# Minibinder design against a bacterial YHS domain-containing protein

Target sequence: MKLYRHGILLLLGTFTLLFNTQVWSVDPVFSQSGVAISGYDPVAYFTDDRPVKGDPGVTHQWMGTSWQFANKTNLKSFVDNPEKYAPQYGGYCAYAASSGYIAPTDPNAWTIHNDKLYLNYSKSVRKTWLKNKNGHINSADKNWPGLKGG

Starting binder: SDEEEAIREFKRFQKQLKKMMKNKGVKPPPGPNGRPFYMKPKDAKRFLKQLRDWEKKLEKELKEKKRKERQ

Predicted structure:
Amino acid sequence: MKLYRHGILLLLGTFTLLFNTQVWSVDPVFSQSGVAISGYDPVAYFTDDRPVKGDPGVTHQWMGTSWQFANKTNLKSFVDNPEKYAPQYGGYCAYAASSGYIAPTDPNAWTIHNDKLYLNYSKSVRKTWLKNKNGHINSADKNWPGLKGG
Amino acid sequence: SDEEEAIREFKRFQKQLKKMMKNKGVKPPPGPNGRPFYMKPKDAKRFLKQLRDWEKKLEKELKEKKRKERQ
């Protein structure tokens, strides 16, 4: 009796230790040195229809990282409704997310679709993603909750 | 093609990430915008595996697309 009870406890302990050491997490927002999406203004994509570098002096902390804006108007717009302007999938590549993977993004590889901002690893990846945009969005929407570790 | 260029970009990034993992103090690889993509060595191994798996999936999709175009 005592022998297989000790064996069961050892197996449970071993499983717990192995499971804990294999857990990886990804930051919910793509950031570099604590700055979200390479310092580009997420609001400007909607208002100016182009990538605009934010000002390091015009910032807001959200989702554990610093977001930068071209001006105080865009800062206020983001603070009032960050989910409206923040890129989908934490600003990670929408094409990689559609395949169940995490990848960084290029601020110049952007698309607005149905009032949502999507970013891609590169312009070449964006062109490939556009060939089945709706299919990739559907897949990425399903994959993203598990990818963010949330 | 756009897919072939994307695959070349991923292979280049993976090679640079492998160099960073082997040689502490090597400059982090540039991201897609030319800026350094910093990550801790413990996270880099998992990320490299994900990039390899993603590249292989894109290659499979490209081969399937070319096969259908010939039909």

All structures and outcomes here were predicted by computation, and no binding was measured.

## Trial 1

With P to F at position 32 and Y to W at position 38, the binder was predicted to bind less strongly than the reference, initially the starting design. Both replacements enlarged residues in the binder's loop. Neither design could be placed reliably on the target, so contacts offered no explanation.

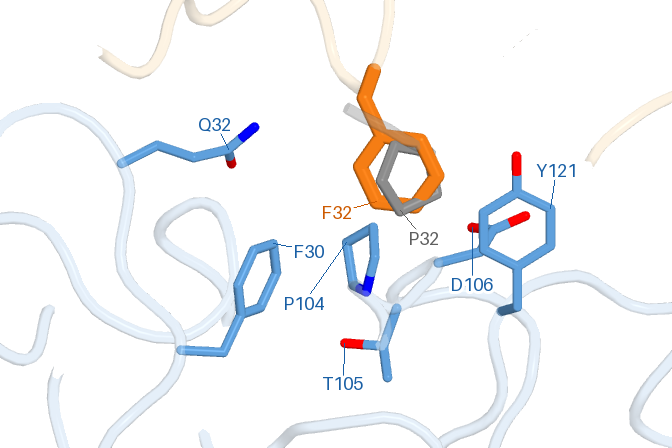
P to F at position 32 near target F30, P104 and Y121, with the old binder laid onto the new pose (old side chain gray, new orange, target residues blue). Here and below, any dashes link polar atoms that lie close in one sampled model; a bond that most other predictions lack is treated as absent in the text.

## Trial 2

Replacing D with K at position 2 and Q with M at position 50 lowered the predicted affinity. The first reversed a charge in helix 1, and the second removed a polar amide from helix 2. The binder's placement remained uncertain.

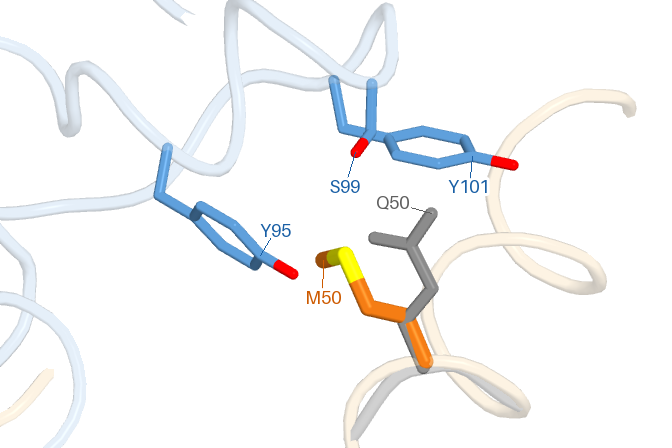
Q to M at position 50 near target Y95, S99 and Y101, with the old binder laid onto the new pose.

## Trial 3

The verdict on Y to P at position 38 was unchanged predicted binding. Proline removed an aromatic ring and constrained the loop backbone, but no dependable binding mode emerged, and the reference stayed.

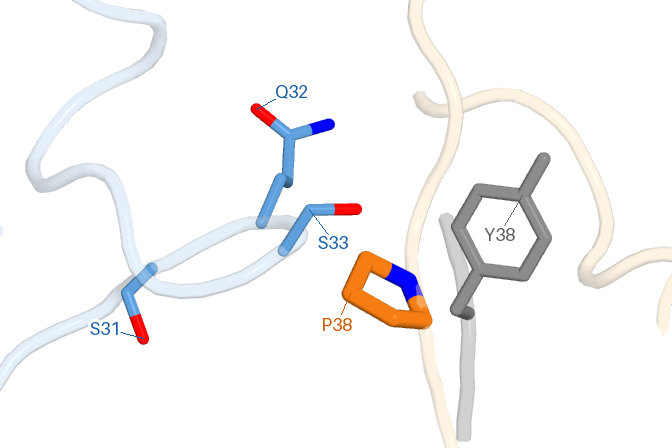
Y to P at position 38, with target S31, Q32 and S33.

## Trial 4

The variant with A to S at position 6 and L to K at position 51 seemed, in the prediction, to bind less strongly than the reference. Each helix traded a nonpolar side chain for a polar or charged one. There were still no trustworthy contacts to interpret.

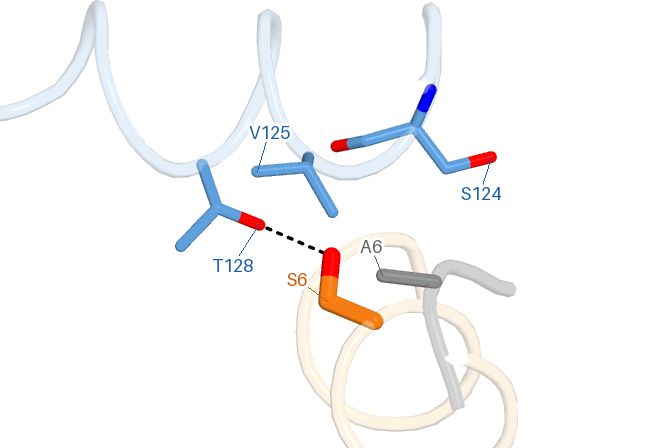
A to S at position 6, with target S124, V125 and T128.

## Trial 5

Computed affinity fell with A to R at position 6 and P to T at position 32. These put a long, positive side chain in helix 1 and relaxed a backbone constraint in the loop. With the complex unresolved, the cause was unclear.

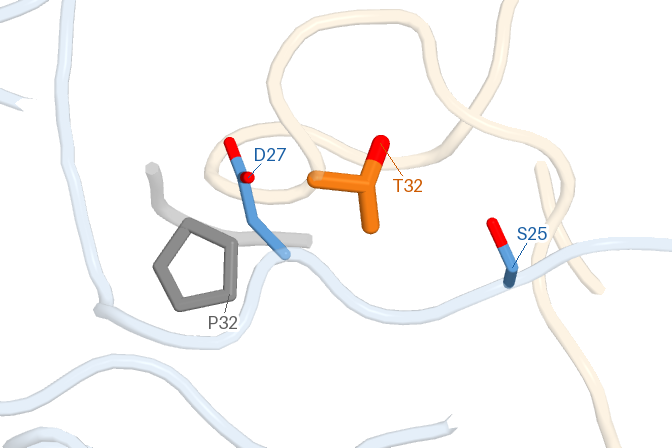
P to T at position 32 near target S25 and D27, with the old binder laid onto the new pose.

## Trial 6

For E to L at position 9 and P to K at position 32, the prediction was reduced binding. Helix 1 lost a carboxylate and the loop gained a positive charge, and again the binder found no reliable position.

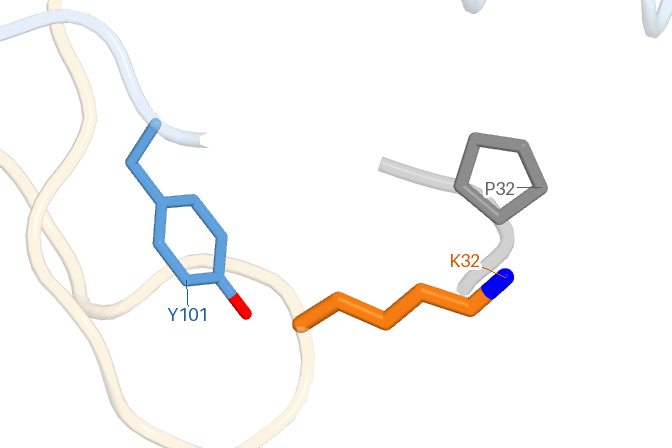
P to K at position 32 near target Y101, with the old binder laid onto the new pose.

## Trial 7

E to Q at position 9 was predicted to make the binder hold the target less strongly. Glutamine kept the length of this helix 1 side chain but removed its charge. That suggested the carboxylate mattered, although no dependable contacts showed why. The starting design remained the reference.

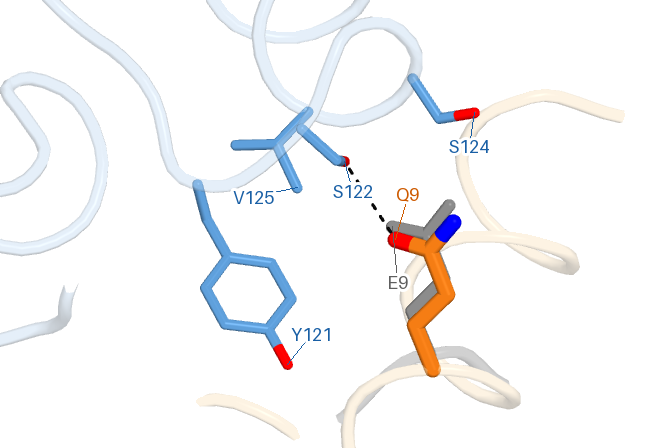
E to Q at position 9, with target Y121, S122, S124 and V125.

## Trial 8

With D to Q at position 43 and Q to S at position 50, predicted affinity was higher than that of the reference. The binder now adopted a well-defined position, with both new helix 2 residues touching the target. Binder Q43 hydrogen-bonded to the backbone of target S31, while binder S50 lay against target I102 and hydrogen-bonded to its backbone.

Glutamine reaches farther than aspartate and can donate a hydrogen bond, and a small serine may have let the helix approach more closely. Their separate contributions were not tested. Both were carried forward in the new reference.

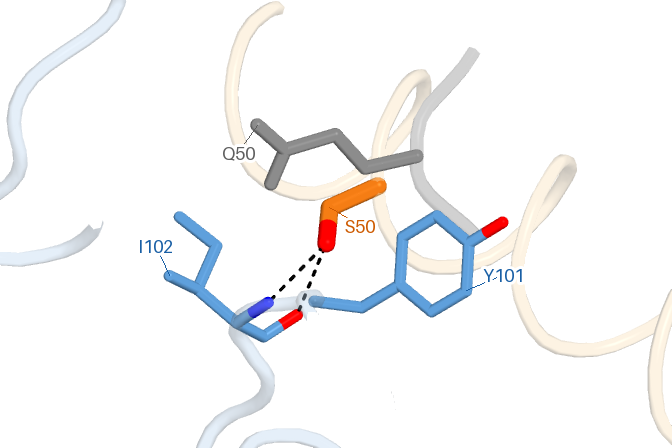
Q to S at position 50, with target Y101 and I102.

## Trial 9

The verdict on E to V at position 9 and S to K at position 50 was sharply reduced predicted binding. In the reference, binder E9 hydrogen-bonded to target S122 and S124, and binder S50 to the backbone of target I102. The variant lost its defined placement. Valine cannot make side-chain hydrogen bonds, and lysine may have been too long for the space serine occupied, so either could have been responsible.

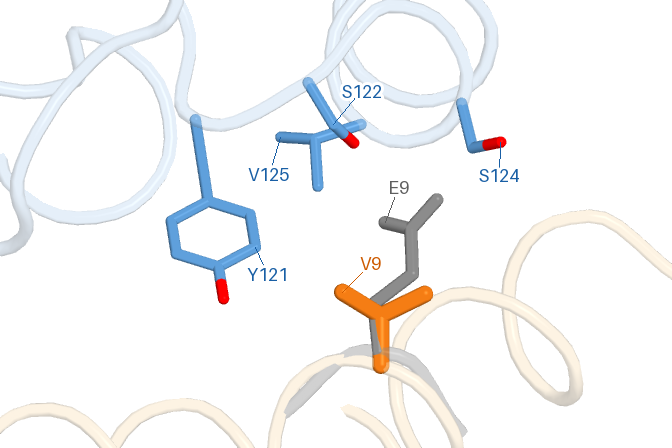
E to V at position 9 near target S122 and S124, with the variant laid onto the earlier design's pose.

## Trial 10

The variant with L to E at position 51 and E to Q at position 61, both in helix 2, was predicted to bind far less strongly. Binder L51 had rested against target A103 and Y121, whereas binder E61 had no consistent partner. After the replacements, the complex became uncertain. A charge on that nonpolar patch was the likelier cause, though it was not tested alone.

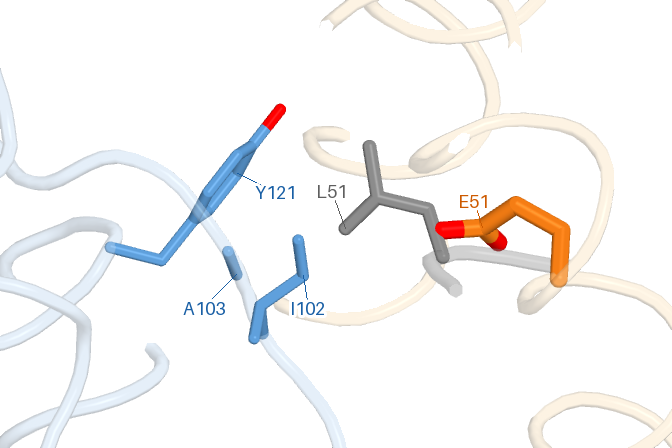
L to E at position 51 near target I102, A103 and Y121, with the variant laid onto the earlier design's pose.

## Trial 11

Modelled affinity was lower after replacing N with L at position 33. This binder loop residue had sat against target D106 and P107, and with leucine the binder could no longer be placed with confidence. The two side chains are similar in size, so the polar amide was probably the better neighbour for the target's aspartate.

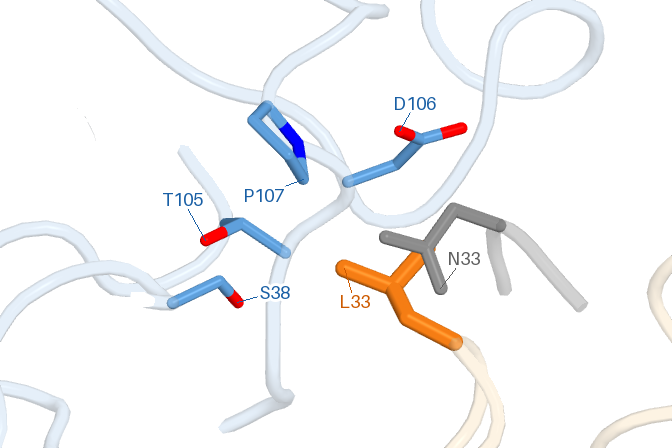
N to L at position 33, with target S38, T105, D106 and P107.

## Trial 12

R to K at position 46 and F to I at position 47 left predicted binding about the same. In helix 2, binder R46 had touched target W24 and I102 and hydrogen-bonded to the backbone of S25. Lysine bonded to the backbone of target W24 and S25 and lay against S25 and V26.

Binder F47 had spanned target F30, Y92, I102, A103 and P104, of which isoleucine reached only P104. The contacts did not explain why this loss cost so little, though lysine may have compensated. Neither replacement was kept.

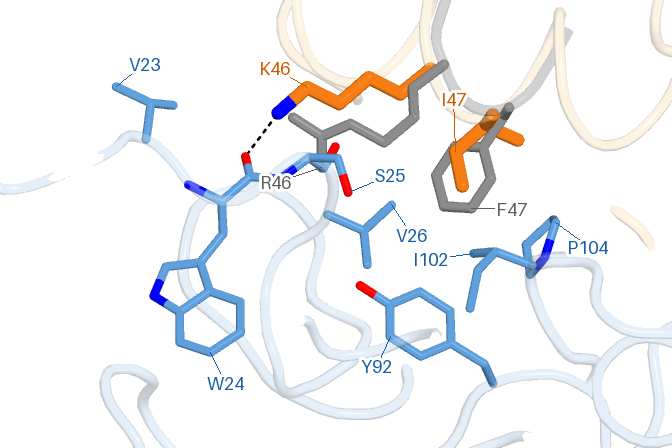
R to K at position 46 and F to I at position 47, with target W24, S25, V26, Y92, I102 and P104.

## Trial 13

With Y to F at position 38 and D to V at position 53, the binder was expected to bind less strongly than the reference. Either ring at loop position 38 only grazed target Q32 and S33, and either side chain at helix 2 position 53 met target Y101. The unchanged contacts left the result unexplained, although both replacements removed polar groups and valine is a poor helix former.

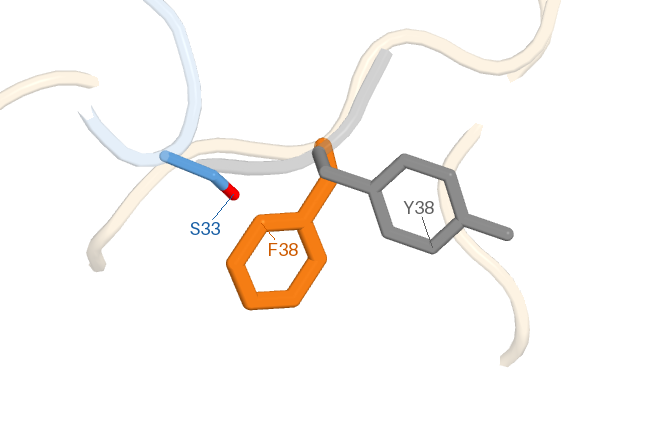
Y to F at position 38, with target S33.

## Trial 14

Predicted affinity was much higher with F to L at position 10. In helix 1, the phenylalanine had contacted target Y121 and V125, and leucine kept only Y121. Elsewhere, however, binder A6 gained contact with target V125, and binder W54 with target Y121.

The smaller hydrophobic side chain probably allowed both helices to settle more closely around these residues. The benefit of this single replacement thus appeared to come through other binder positions. It became part of the reference.

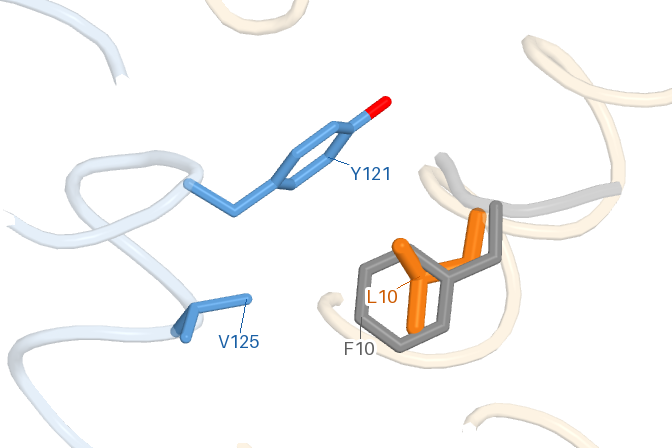
F to L at position 10, with target Y121 and V125.

## Trial 15

The verdict on P to A at position 32 was essentially unchanged predicted binding. Proline in the binder's loop had touched target D106 and Y121, while alanine touched D106 and S122. The ring therefore seemed dispensable here, but alanine offered no clear advantage and was not retained.

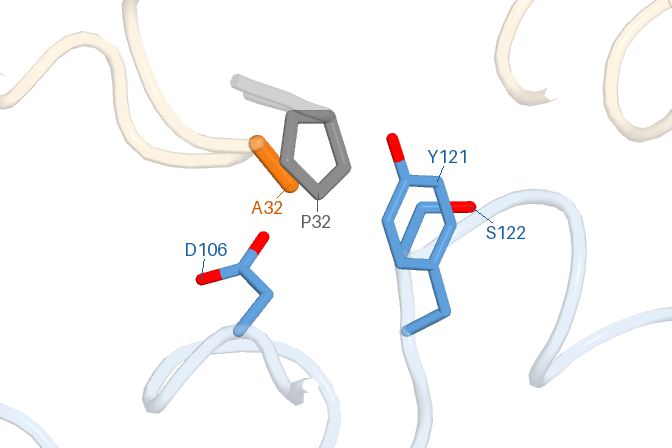
P to A at position 32, with target D106, Y121 and S122.

## Trial 16

The variant with G to M at position 31 and F to L at position 37 was predicted to bind far more strongly than the reference. Both sat in the binder's loop. Glycine had made no lasting contact, whereas methionine reached target P104, T105 and Y121. Binder L37 kept phenylalanine's contacts with target F30 and P104 and added Q32. Binder N33 also gained a hydrogen bond to target D106, and binder L51 gained contact with target P104.

The flexible methionine plausibly filled empty space, while leucine may have eased the loop's fit around target P104. The gain could be credited only to the pair, which was carried into the new reference.

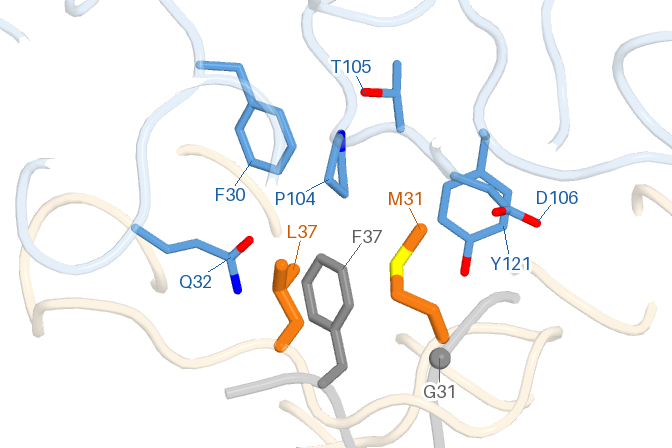
F to L at position 37 and G to M at position 31, with target F30, Q32, P104, T105, D106 and Y121.

## Trial 17

Computed affinity dropped with Y to P at position 38 and R to I at position 46. Binder Y38 had only brushed target Q32, and P38 formed a backbone hydrogen bond to it. Binder R46 had bonded to the backbone of target S25 and lain against V26, while isoleucine merely touched target W24.

Losing the hydrogen-bond donor at position 46 was a plausible cause, consistent with the tolerance of lysine in trial 12. The proline replacement had been neutral in trial 3, but in a binder whose placement was uncertain.

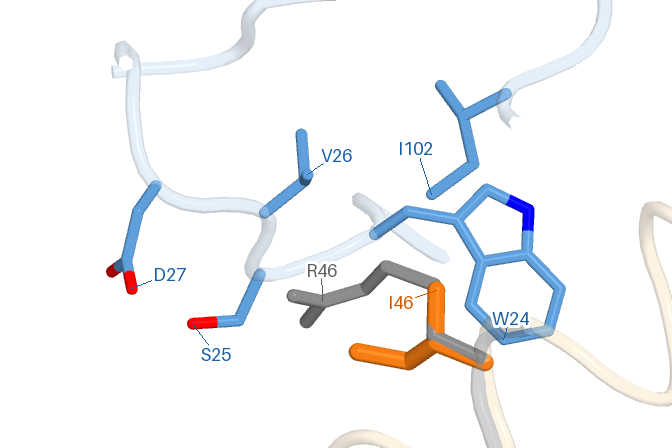
R to I at position 46, with target W24, S25, V26, D27 and I102.

## Trial 18

For D to P at position 2, the prediction was no real change in binding. Both side chains lay against target K127, so the negative charge appeared to add little. Proline is also usually tolerated at the start of a helix, as here. The reference was kept.

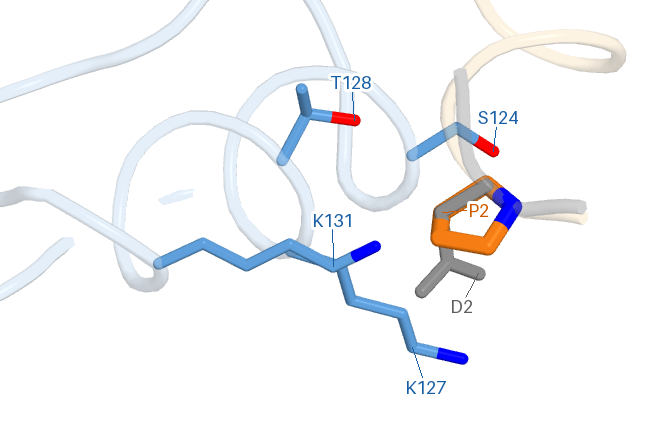
D to P at position 2, with target S124, K127, T128 and K131.

## Trial 19

The variant with K to R at position 42 was predicted to bind about as strongly as the reference. This helix 2 residue stayed positive and made no persistent target contact in either form. Binder Y38 gained a backbone hydrogen bond to target Q32 without evident benefit, and the replacement was not adopted.

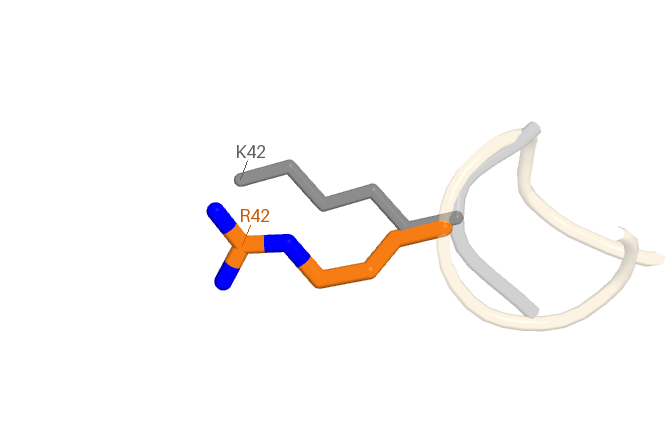
K to R at position 42, with no target residue close enough to be drawn.

## Final design and what the target favored

The best design came from trial 16: SDEEEAIRELKRFQKQLKKMMKNKGVKPPPMPNGRPLYMKPKQAKRFLKSLRDWEKKLEKELKEKKRKERQ

It carried F to L at position 10, G to M at 31, F to L at 37, D to Q at 43 and Q to S at 50. It had a confidently modelled interface and was predicted to bind far more strongly than the starting design.

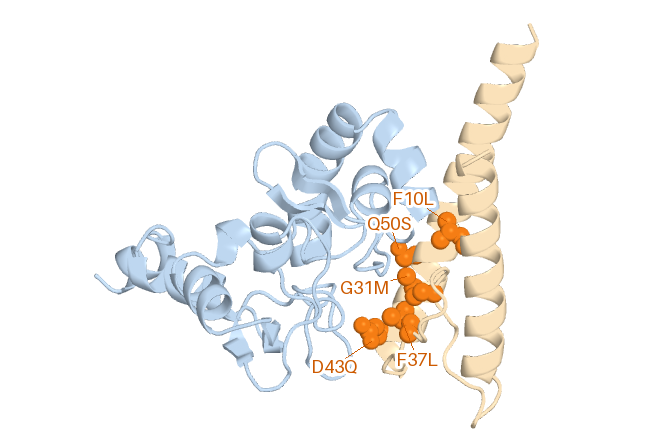
The whole final complex, with the target pale blue, the binder pale orange and the side chains that differ from the start as orange spheres.

The predictions favored close hydrophobic contact around target P104 and Y121. Binder L10, F13 and M31 met Y121, while binder M31, L37, F47 and L51 gathered around P104. Leucine was preferred to phenylalanine at position 10, and also at 37 when paired with M31. Binder W54 covered a broad surface including target Y95, Y101, Y121 and V125, but was never varied.

Around this core, the predictions favored specific polar partners: binder E9 for target S122 and S124, binder N33 for target D106, and binder Q43, R46 and a small S50 for the target backbone at S31, S25 and I102, respectively. Binder positions 2, 32 and 42 tolerated proline, alanine and arginine, in that order.

The predictions argued against removing the carboxylate at binder position 9 or putting leucine at 33. Less certainly, because they were tested only in pairs, they also argued against a charge at 51, a long side chain at 50 and the loss of a hydrogen-bond donor at 46.